Designing an antibody Fv against an actinomycete glyoxalase

The binder covers a patch of an actinomycete glyoxalase made of a lysine-bearing helix, acidic strand residues and the neighbouring loops. All structures and binding outcomes here come from computation, and none has been measured.

Target: MSDGITMLFVETHNWGKTAKFLQRVGFSLDFETDHNSGQLSNGDGAPVFVAEVPESQEPRMGVVVAVPDESVDAELDVVTPFEDTHYGTREMTVRDPDGRTWILRAPK

Starting Fv: VH: EVQLVESGGGLVQPGGSLRLSCAASGYTISSFSMNWVRQAPGKGLEWMGWINGALDIIIYADSVKGRFTFSLDTSKSTAYLQMNSLRAEDTAVYYCARIIVLSDKNYWGQGTLVTVSS VL: DIQMTQSPSSLSASVGDRVTITCKASQNIDDFLAWYQQKPGKAPKALIYSASSLQSGVPYRFSGSGSGTDFTLTISSLQPEDFATYYCQQLYDKPRTFGQGTKVEIK

Predicted structure:
Amino acid sequence: MSDGITMLFVETHNWGKTAKFLQRVGFSLDFETDHNSGQLSNGDGAPVFVAEVPESQEPRMGVVVAVPDESVDAELDVVTPFEDTHYGTREMTVRDPDGRTWILRAPK
Amino acid sequence: EVQLVESGGGLVQPGGSLRLSCAASGYTISSFSMNWVRQAPGKGLEWMGWINGALDIIIYADSVKGRFTFSLDTSKSTAYLQMNSLRAEDTAVYYCARIIVLSDKNYWGQGTLVTVSS
Amino acid sequence: DIQMTQSPSSLSASVGDRVTITCKASQNIDDFLAWYQQKPGKAPKALIYSASSLQSGVPYRFSGSGSGTDFTLTISSLQPEDFATYYCQQLYDKPRTFGQGTKVEIK
């Protein structure tokens, strides 16, 4: 059972440029970290978390789904089991039938 | 409040090595990044590079690539600059700095002097 | 690499003067530009971020303007504590290059 989509994640090769794009679309900066990442929102919709990734990594975009705990369906196609993130969450990465990545976030 | 304190500067012979430390306080220790900037006597500021401990990304300016190494010890909230094969033109005050792109949270240490001389 | 060129390299001014310092980028850097003040023997102090946004605690006599390639730092009425060297820095891409500096001296 899930608590629904809680945010979008956006990977980028350039934090500043991507954050500026979102501001021009109508988002406001909620916070900026010292390692080229941050969160933007418009108050009513799901927030967008933006994180810089290495040039060697293709940047992705996807959804974060809130789950009540780390007990998830064994039939899920797990890319990465639940682990601590550098921004203070417990997250699992799974693959959908078309190969897209989804993040499941549990309470810490 | 964030504070940055550099240490480890001093006099060193050409070809020698030296390790600088940058102790940070006021940080949450789960992630950590740092810029290094140097300033030769009477000269301008030179960005030397940046280390992002959250993503294991290190970027060096061309002038120091291959001779200098950045590292972090997040348990001590400390960044390190290892300098090898030092040359006279490496004589400078070395700063660590928290430089972010879109916000007013830029902090600099007071610097540590490295003198490379025979 | 993006080159940042400041003008002038130095200037002499009197207390109360309006001072203008320019910074030119070798390519479009949008508004990803910071301005710093540095006094002898001290670390740089951030004045402006995002080309025109004033850092907290910086007096209102400092202002920044510009986007693209041409940027200006203005001190509307120079004070005795403003005699220093000023640097611009682009944050558009890495390496995060600085201008060569502008020294502001008392006339």
């Amino acid at each position: 059972m899930s608590d629904g989509i809680t945010m979008l994640f956006v990977e980028t090769h350039n934090w500043g440029k991507t954050a500026k794009f979102l501001q021009r679309v109508g988002f406001s900066l909620d916070f900026e970290t010292d390692h080229n990442s941050g969160q933007l929102s418009n108050g009513d919709g799901a927030p967008v978390f933006v994180a810089e990734v290495p040039e060697s990594q293709e940047p992705r975009m996807g959804v974060v789904v809130a789950v009540p705990d780390e007990s998830v369906d064994a039939e899920l196609d797990v890319v990465t089991p639940f682990e601590d993130t550098h921004y203070g969450t417990r997250e699992m990465t799974v693959r959908d039938p078309d190969g897209r990545t989804w993040i499941l976030r549990a309470p810490k | 409040e964030v504070q940055l304190v550099e240490s480890g500067g001093g006099l060193v012979q050409p070809g020698g090595s030296l390790r600088l430390s940058c102790a940070a306080s006021g940080y949450t220790i789960s992630s950590f990044s740092m810029n290094w900037v140097r300033q030769a006597p009477g000269k301008g500021l030179e960005w030397m590079g940046w280390i992002n401990g959250a993503l294991d990304i290190i970027i060096y300016a061309d002038s120091v690539k291959g001779r200098f190494t950045f590292s972090l010890d997040t348990s001590k909230s400390t960044a390190y600059l290892q300098m090898n094969s030092l040359r006279a033109e490496d004589t400078a005050v070395y700063y660590c700095a928290r430089i972010i792109v879109l916000s007013d949270k830029n902090y600099w240490g007071q610097g540590t002097l490295v003198t490379v001389s025979s | 690499d993006i080159q940042m060129t400041q003008s002038p390299s130095s200037l002499s001014a009197s207390v109360g003067d309006r001072v203008t310092i320019t910074c030119k980028a070798s390519q479009n850097i949008d508004d990803f530009l910071a301005w710093y003040q540095q006094k002898p023997g001290k670390a740089p102090k951030a004045l402006i971020y995002s080309a025109s946004s004033l850092q907290s605690g910086v007096p209102y006599r400092f202002s920044g303007s510009g986007s693209g390639t041409d940027f200006t730092l203005t001190i509307s009425s120079l004070q005795p504590e403003d005699f220093a060297t000023y640097y611009c820095q682009q944050l558009y891409d890495k390496p995060r290059t600085f201008g060569q500096g502008t020294k502001v001296e008392i006339k």

The helix presents Trp15, Gly16, Lys17, Lys20 and Arg24, the strands Glu32 and Glu52, and a loop Thr33 through Asn36. Binder residues are marked VH or VL and numbered sequentially along each chain; unmarked residues are the target's. Each mutant is made from, and compared with, the template, meaning the best design so far.

VH N52H + VL Y92N + VL D93Y ranks far worse. In the template, VH Asn52 hydrogen-bonds to the His35 backbone, VL Tyr92 lies against Lys17, and VL Asp93 pairs with Lys17 and bonds to Asn14. Disturbing these polar anchors may be costly, but the mutant's pose is too uncertain to tell.

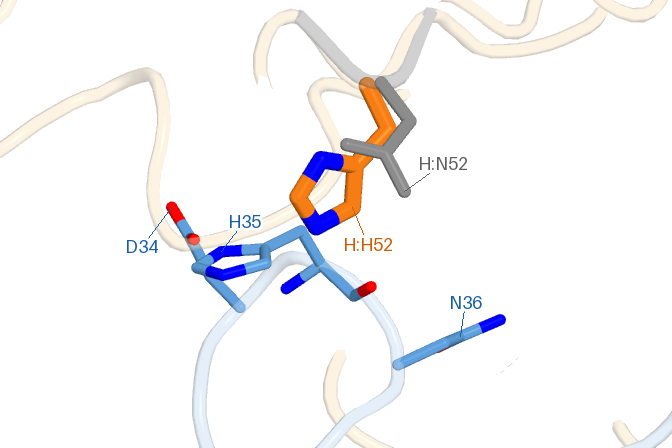
VH N52H, overlaid on the earlier pose near Asp34, His35 and Asn36, with the old side chain gray, the new orange and target residues blue. In every panel, a dashed line is a polar contact in that particular model; a bond that most other predictions lack is treated as absent in the text.

VH S33T + VL F32Y is predicted to bind far worse. VH Ser33 normally bonds to the Asp34 backbone, while VL Phe32 covers Gly16, Lys17 and Lys20. An added methyl or hydroxyl might crowd these sites, though no reliable pose emerges.

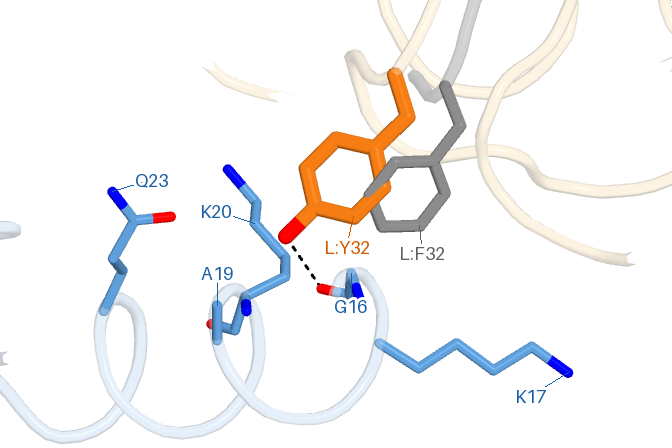
VL F32Y beside target Gly16, Lys17 and Lys20.

With VH S103V + VL D31L, predicted binding falls sharply. Greasy side chains replace a hydroxyl that bonds to Glu32 and a carboxylate that pairs with Lys20. The new pose is uncertain, but those charged residues plausibly need polar partners.

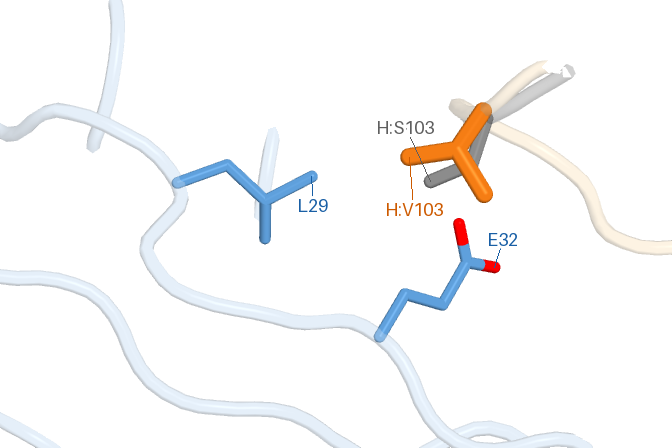
VH S103V near target Leu29 and Glu32.

VH L55S + VH V101I ranks better and becomes the template. VH 55 only grazes the target before and after. VH Ile101 keeps its backbone bond to Glu32 and here rests on Gly16 instead of Trp15, while VH Ile57 gains packing on Glu52. A closer fit may explain the gain, though neither edit is tested alone.

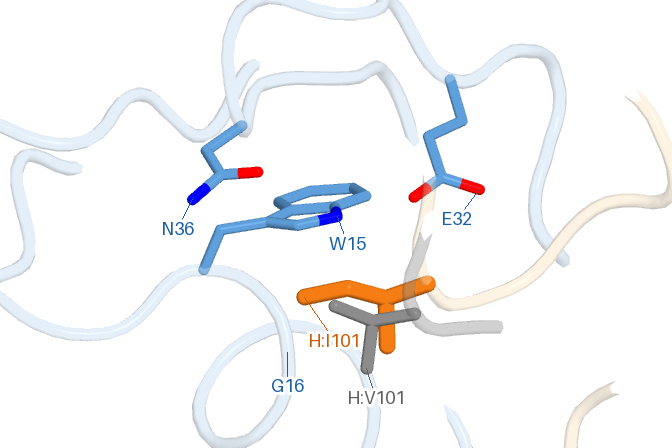
VH V101I among target Trp15, Gly16 and Glu32.

VH I57E + VH I100G + VH L102S is predicted to bind much worse. VH Glu57 trades packing on Glu52, Val53 and Pro54 for a negative charge beside Glu52. VH Gly100 gives up most contact with Glu32 and Asp34, VH Ser102 leaves Trp15, and VH Ile101 slips off Gly16. Repulsion and lost packing probably combine.

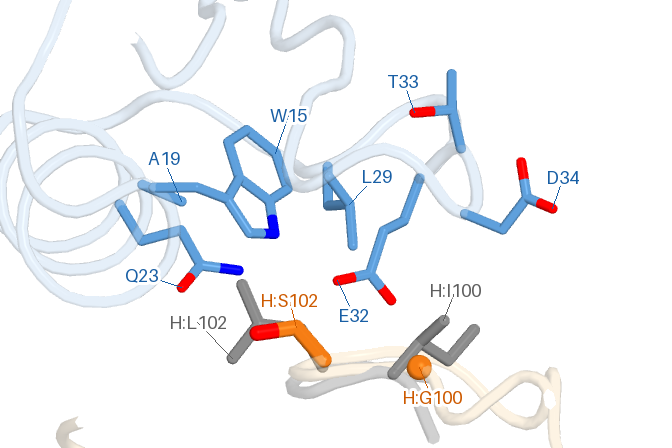
VH L102S + VH I100G near target Trp15, Glu32 and Asp34.

VH S33A + VH I100L ranks better, and both edits carry forward. VH Ala33 packs against Asp34 and His35 in place of serine's hydrogen bond, and VH Leu100 reaches Thr33 as well as Glu32 and Asp34. VH Ser31 also loses a backbone bond to His35, so better packing seems to outweigh the missing bonds.

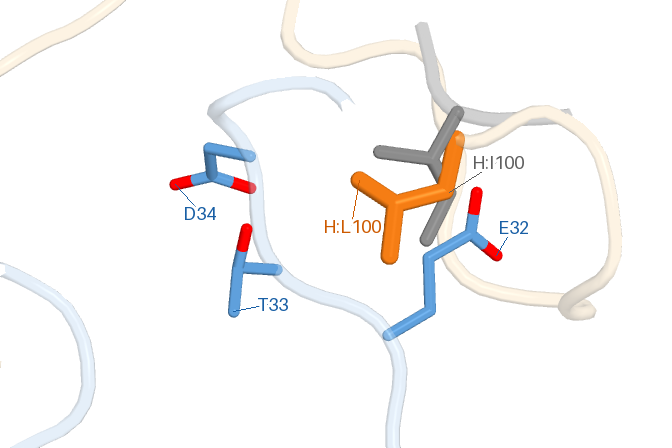
VH I100L alongside target Glu32, Thr33 and Asp34.

Predicted binding improves with VH Y27K + VH A54P + VL R96Y, which becomes the template. VH 27 makes no lasting contact either way in this setting. VH Pro54 sits on His35 and His86 as alanine does, and VL Tyr96 inherits arginine's hydrogen bond to Asn36. Proline may stiffen its loop, but the contacts leave the gain unexplained.

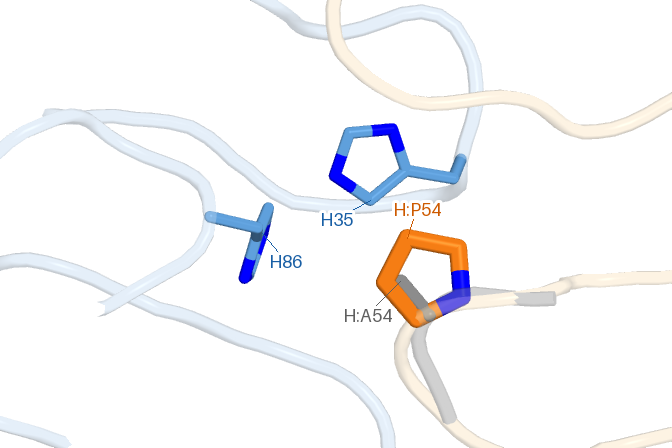
VH A54P next to target His35 and His86.

VH S31T + VL F32L + VL Y92W ranks about the same, so the template stays. VH 31 remains peripheral, and VL Trp92 keeps tyrosine's packing on Lys17 and backbone bond to Asn14. VL Leu32 loses Lys17, but VL Asp93 now packs there, perhaps compensating.

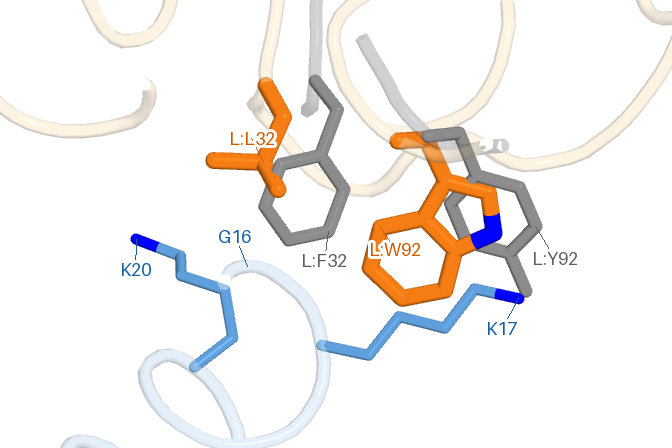
VL F32L + VL Y92W near target Gly16, Lys17 and Lys20.

VH L100V + VH L102A + VL F32L is predicted to bind worse. Each side chain shrinks: VH Val100 loses Thr33 and Asp34, VH Ala102 loses Trp15, and VL Leu32 retains only Gly16. Since VL F32L also appears in a level mutant, the VH edits are the likelier cause.

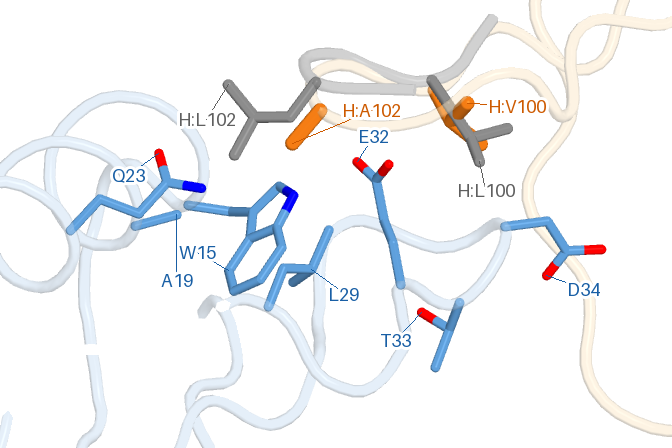
VH L100V + VH L102A near target Trp15, Thr33 and Asp34.

VH I57T + VH I101L + VH S103N ranks far worse. VH Thr57 merely brushes Pro54, VH Leu101 loses the Trp15 contact that isoleucine makes in this template, and VH Asn103 lacks serine's side-chain bond to Glu32. VH Ser55 also loses a bond to the Glu52 backbone. The backbone bonds to Glu32 survive, which suggests that they are not enough.

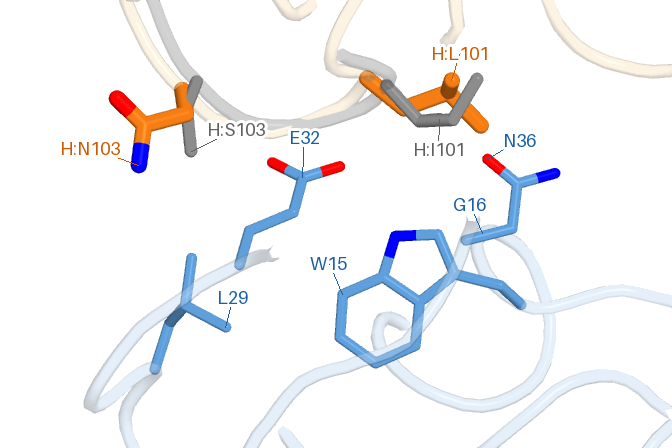
VH I101L + VH S103N around target Trp15 and Glu32.

For VL F32W + VL Y92T, the prediction is worse binding. VL Trp32 adds a hydrogen bond to the Gly16 backbone, and VH Leu102 gains packing on Glu32, but neither edited residue still covers Lys17. Lysine's long hydrocarbon stem packs well against rings, so exposing it may be the cost.

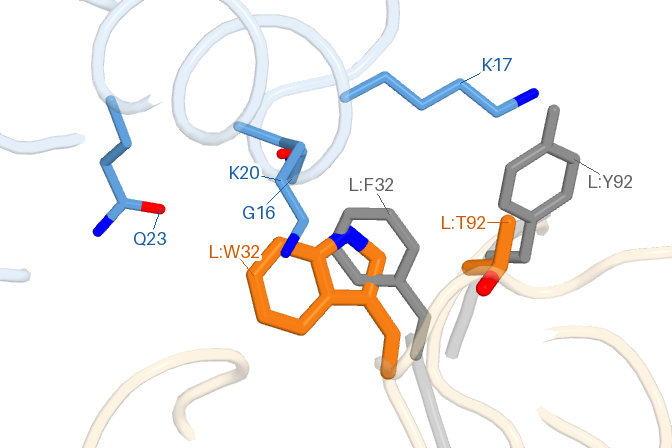
VL F32W + VL Y92T by target Gly16, Lys17 and Lys20.

VH I101Y + VL D93Q ranks worse. VH Tyr101 moves to Gly16 and bonds to Lys20, and both it and VH Leu102 lose Trp15. Neutral VL Gln93 gives up the salt bridge to Lys17 and the bond to Asn14. The new hydrogen bond apparently cannot repay these losses.

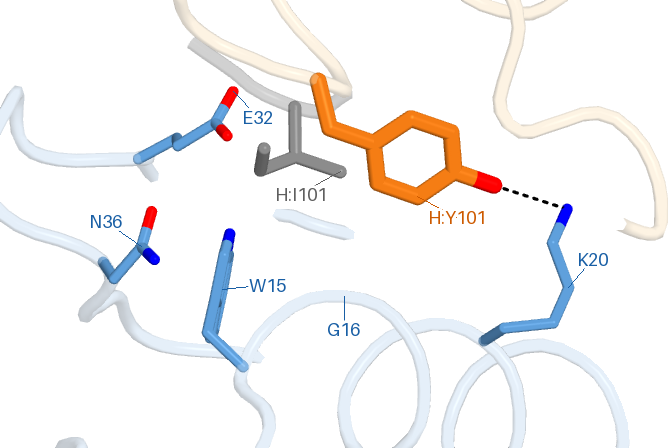
VH I101Y among target Trp15, Gly16 and Lys20.

VH R98K + VH L100F + VL Y92N leaves predicted binding essentially unchanged, and is not kept. VH Lys98 preserves the salt bridge to Asp34, and VH Phe100 covers the same stretch as leucine. VL Asn92 leaves Lys17 but keeps its backbone bond to Asn14. A ring at VL 92 seems dispensable while VL Phe32 is present.

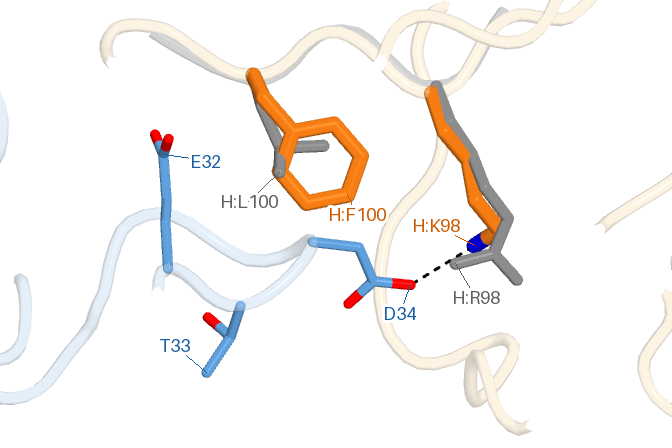
VH L100F + VH R98K facing target Glu32, Thr33 and Asp34.

VH S31T + VL Y92D ranks level with the template, which stays. VH Thr31 only skims Asp34. VL Asp92 forms a salt bridge to Lys17, but VL Asp93 loses its own, along with its bond to Asn14. The charge pair relocates, which may be why nothing is gained.

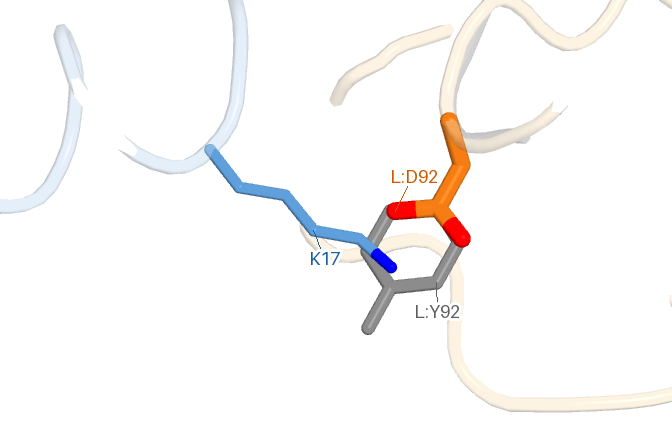
VL Y92D beside target Lys17.

VH A33L + VL F32Y is predicted to bind far worse. VH Leu33 adds packing on Asn36 and a backbone bond to Asp34, while VL Tyr32 bonds to the Gly16 backbone but leaves Lys17. These contacts hardly explain so large a drop. Both mutants combining VL Tyr32 with a larger VH 33 fare very poorly, so either change could be responsible.

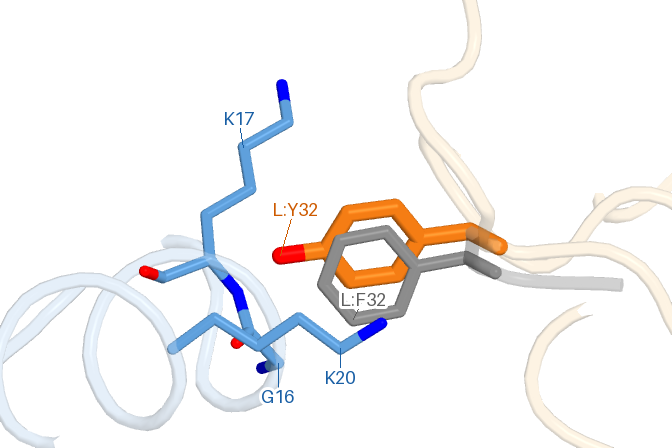
VL F32Y against target Gly16, Lys17 and Lys20.

The best design overall carries VH Y27K + S33A + A54P + L55S + I100L + V101I together with VL R96Y. It ranks far better than the start, and its interface is confidently predicted.

Final Fv: VH: EVQLVESGGGLVQPGGSLRLSCAASGKTISSFAMNWVRQAPGKGLEWMGWINGPSDIIIYADSVKGRFTFSLDTSKSTAYLQMNSLRAEDTAVYYCARILILSDKNYWGQGTLVTVSS VL: DIQMTQSPSSLSASVGDRVTITCKASQNIDDFLAWYQQKPGKAPKALIYSASSLQSGVPYRFSGSGSGTDFTLTISSLQPEDFATYYCQQLYDKPYTFGQGTKVEIK

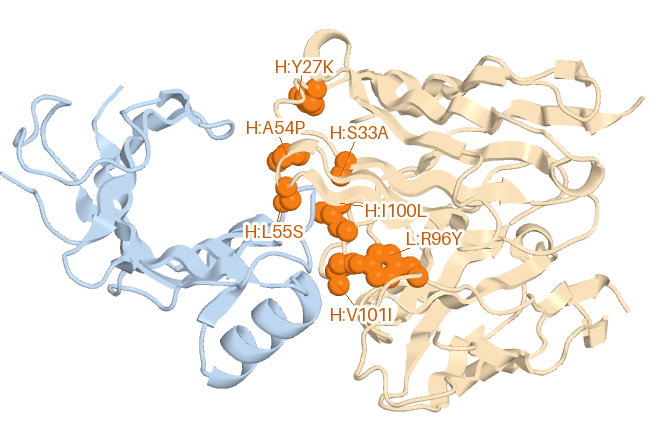
The final complex, with the target pale blue, the binder pale orange and side chains changed from the start as orange spheres.

The predictions favor a hydrophobic VH 100 to 102 segment whose backbone bonds to Glu32: leucine or phenylalanine at VH 100 along Glu32 to Asp34, then isoleucine and leucine against Trp15. Beside it, they favor serine at VH 103 for Glu32 and a positive VH 98 for Asp34. Around His35, the preferred design has a small VH Ala33 with VH Trp50, Asn52 and Pro54, while VH Ile57 covers Glu52 to Pro54 and VL Tyr96 bonds to Asn36.

On the helix, the predictions favor VL Phe32 and acidic partners for Lys17, Lys20 and Arg24, supplied by VL Asp93, Asp31 and Asp30. VL 92 is more forgiving, probably because its bond to Asn14 uses the backbone. Although these lessons come from combined edits, they argue against placing an acid beside Glu52, trimming the hydrophobic VH side chains, removing polar partners from charged residues, or enlarging VH 33 and VL 32.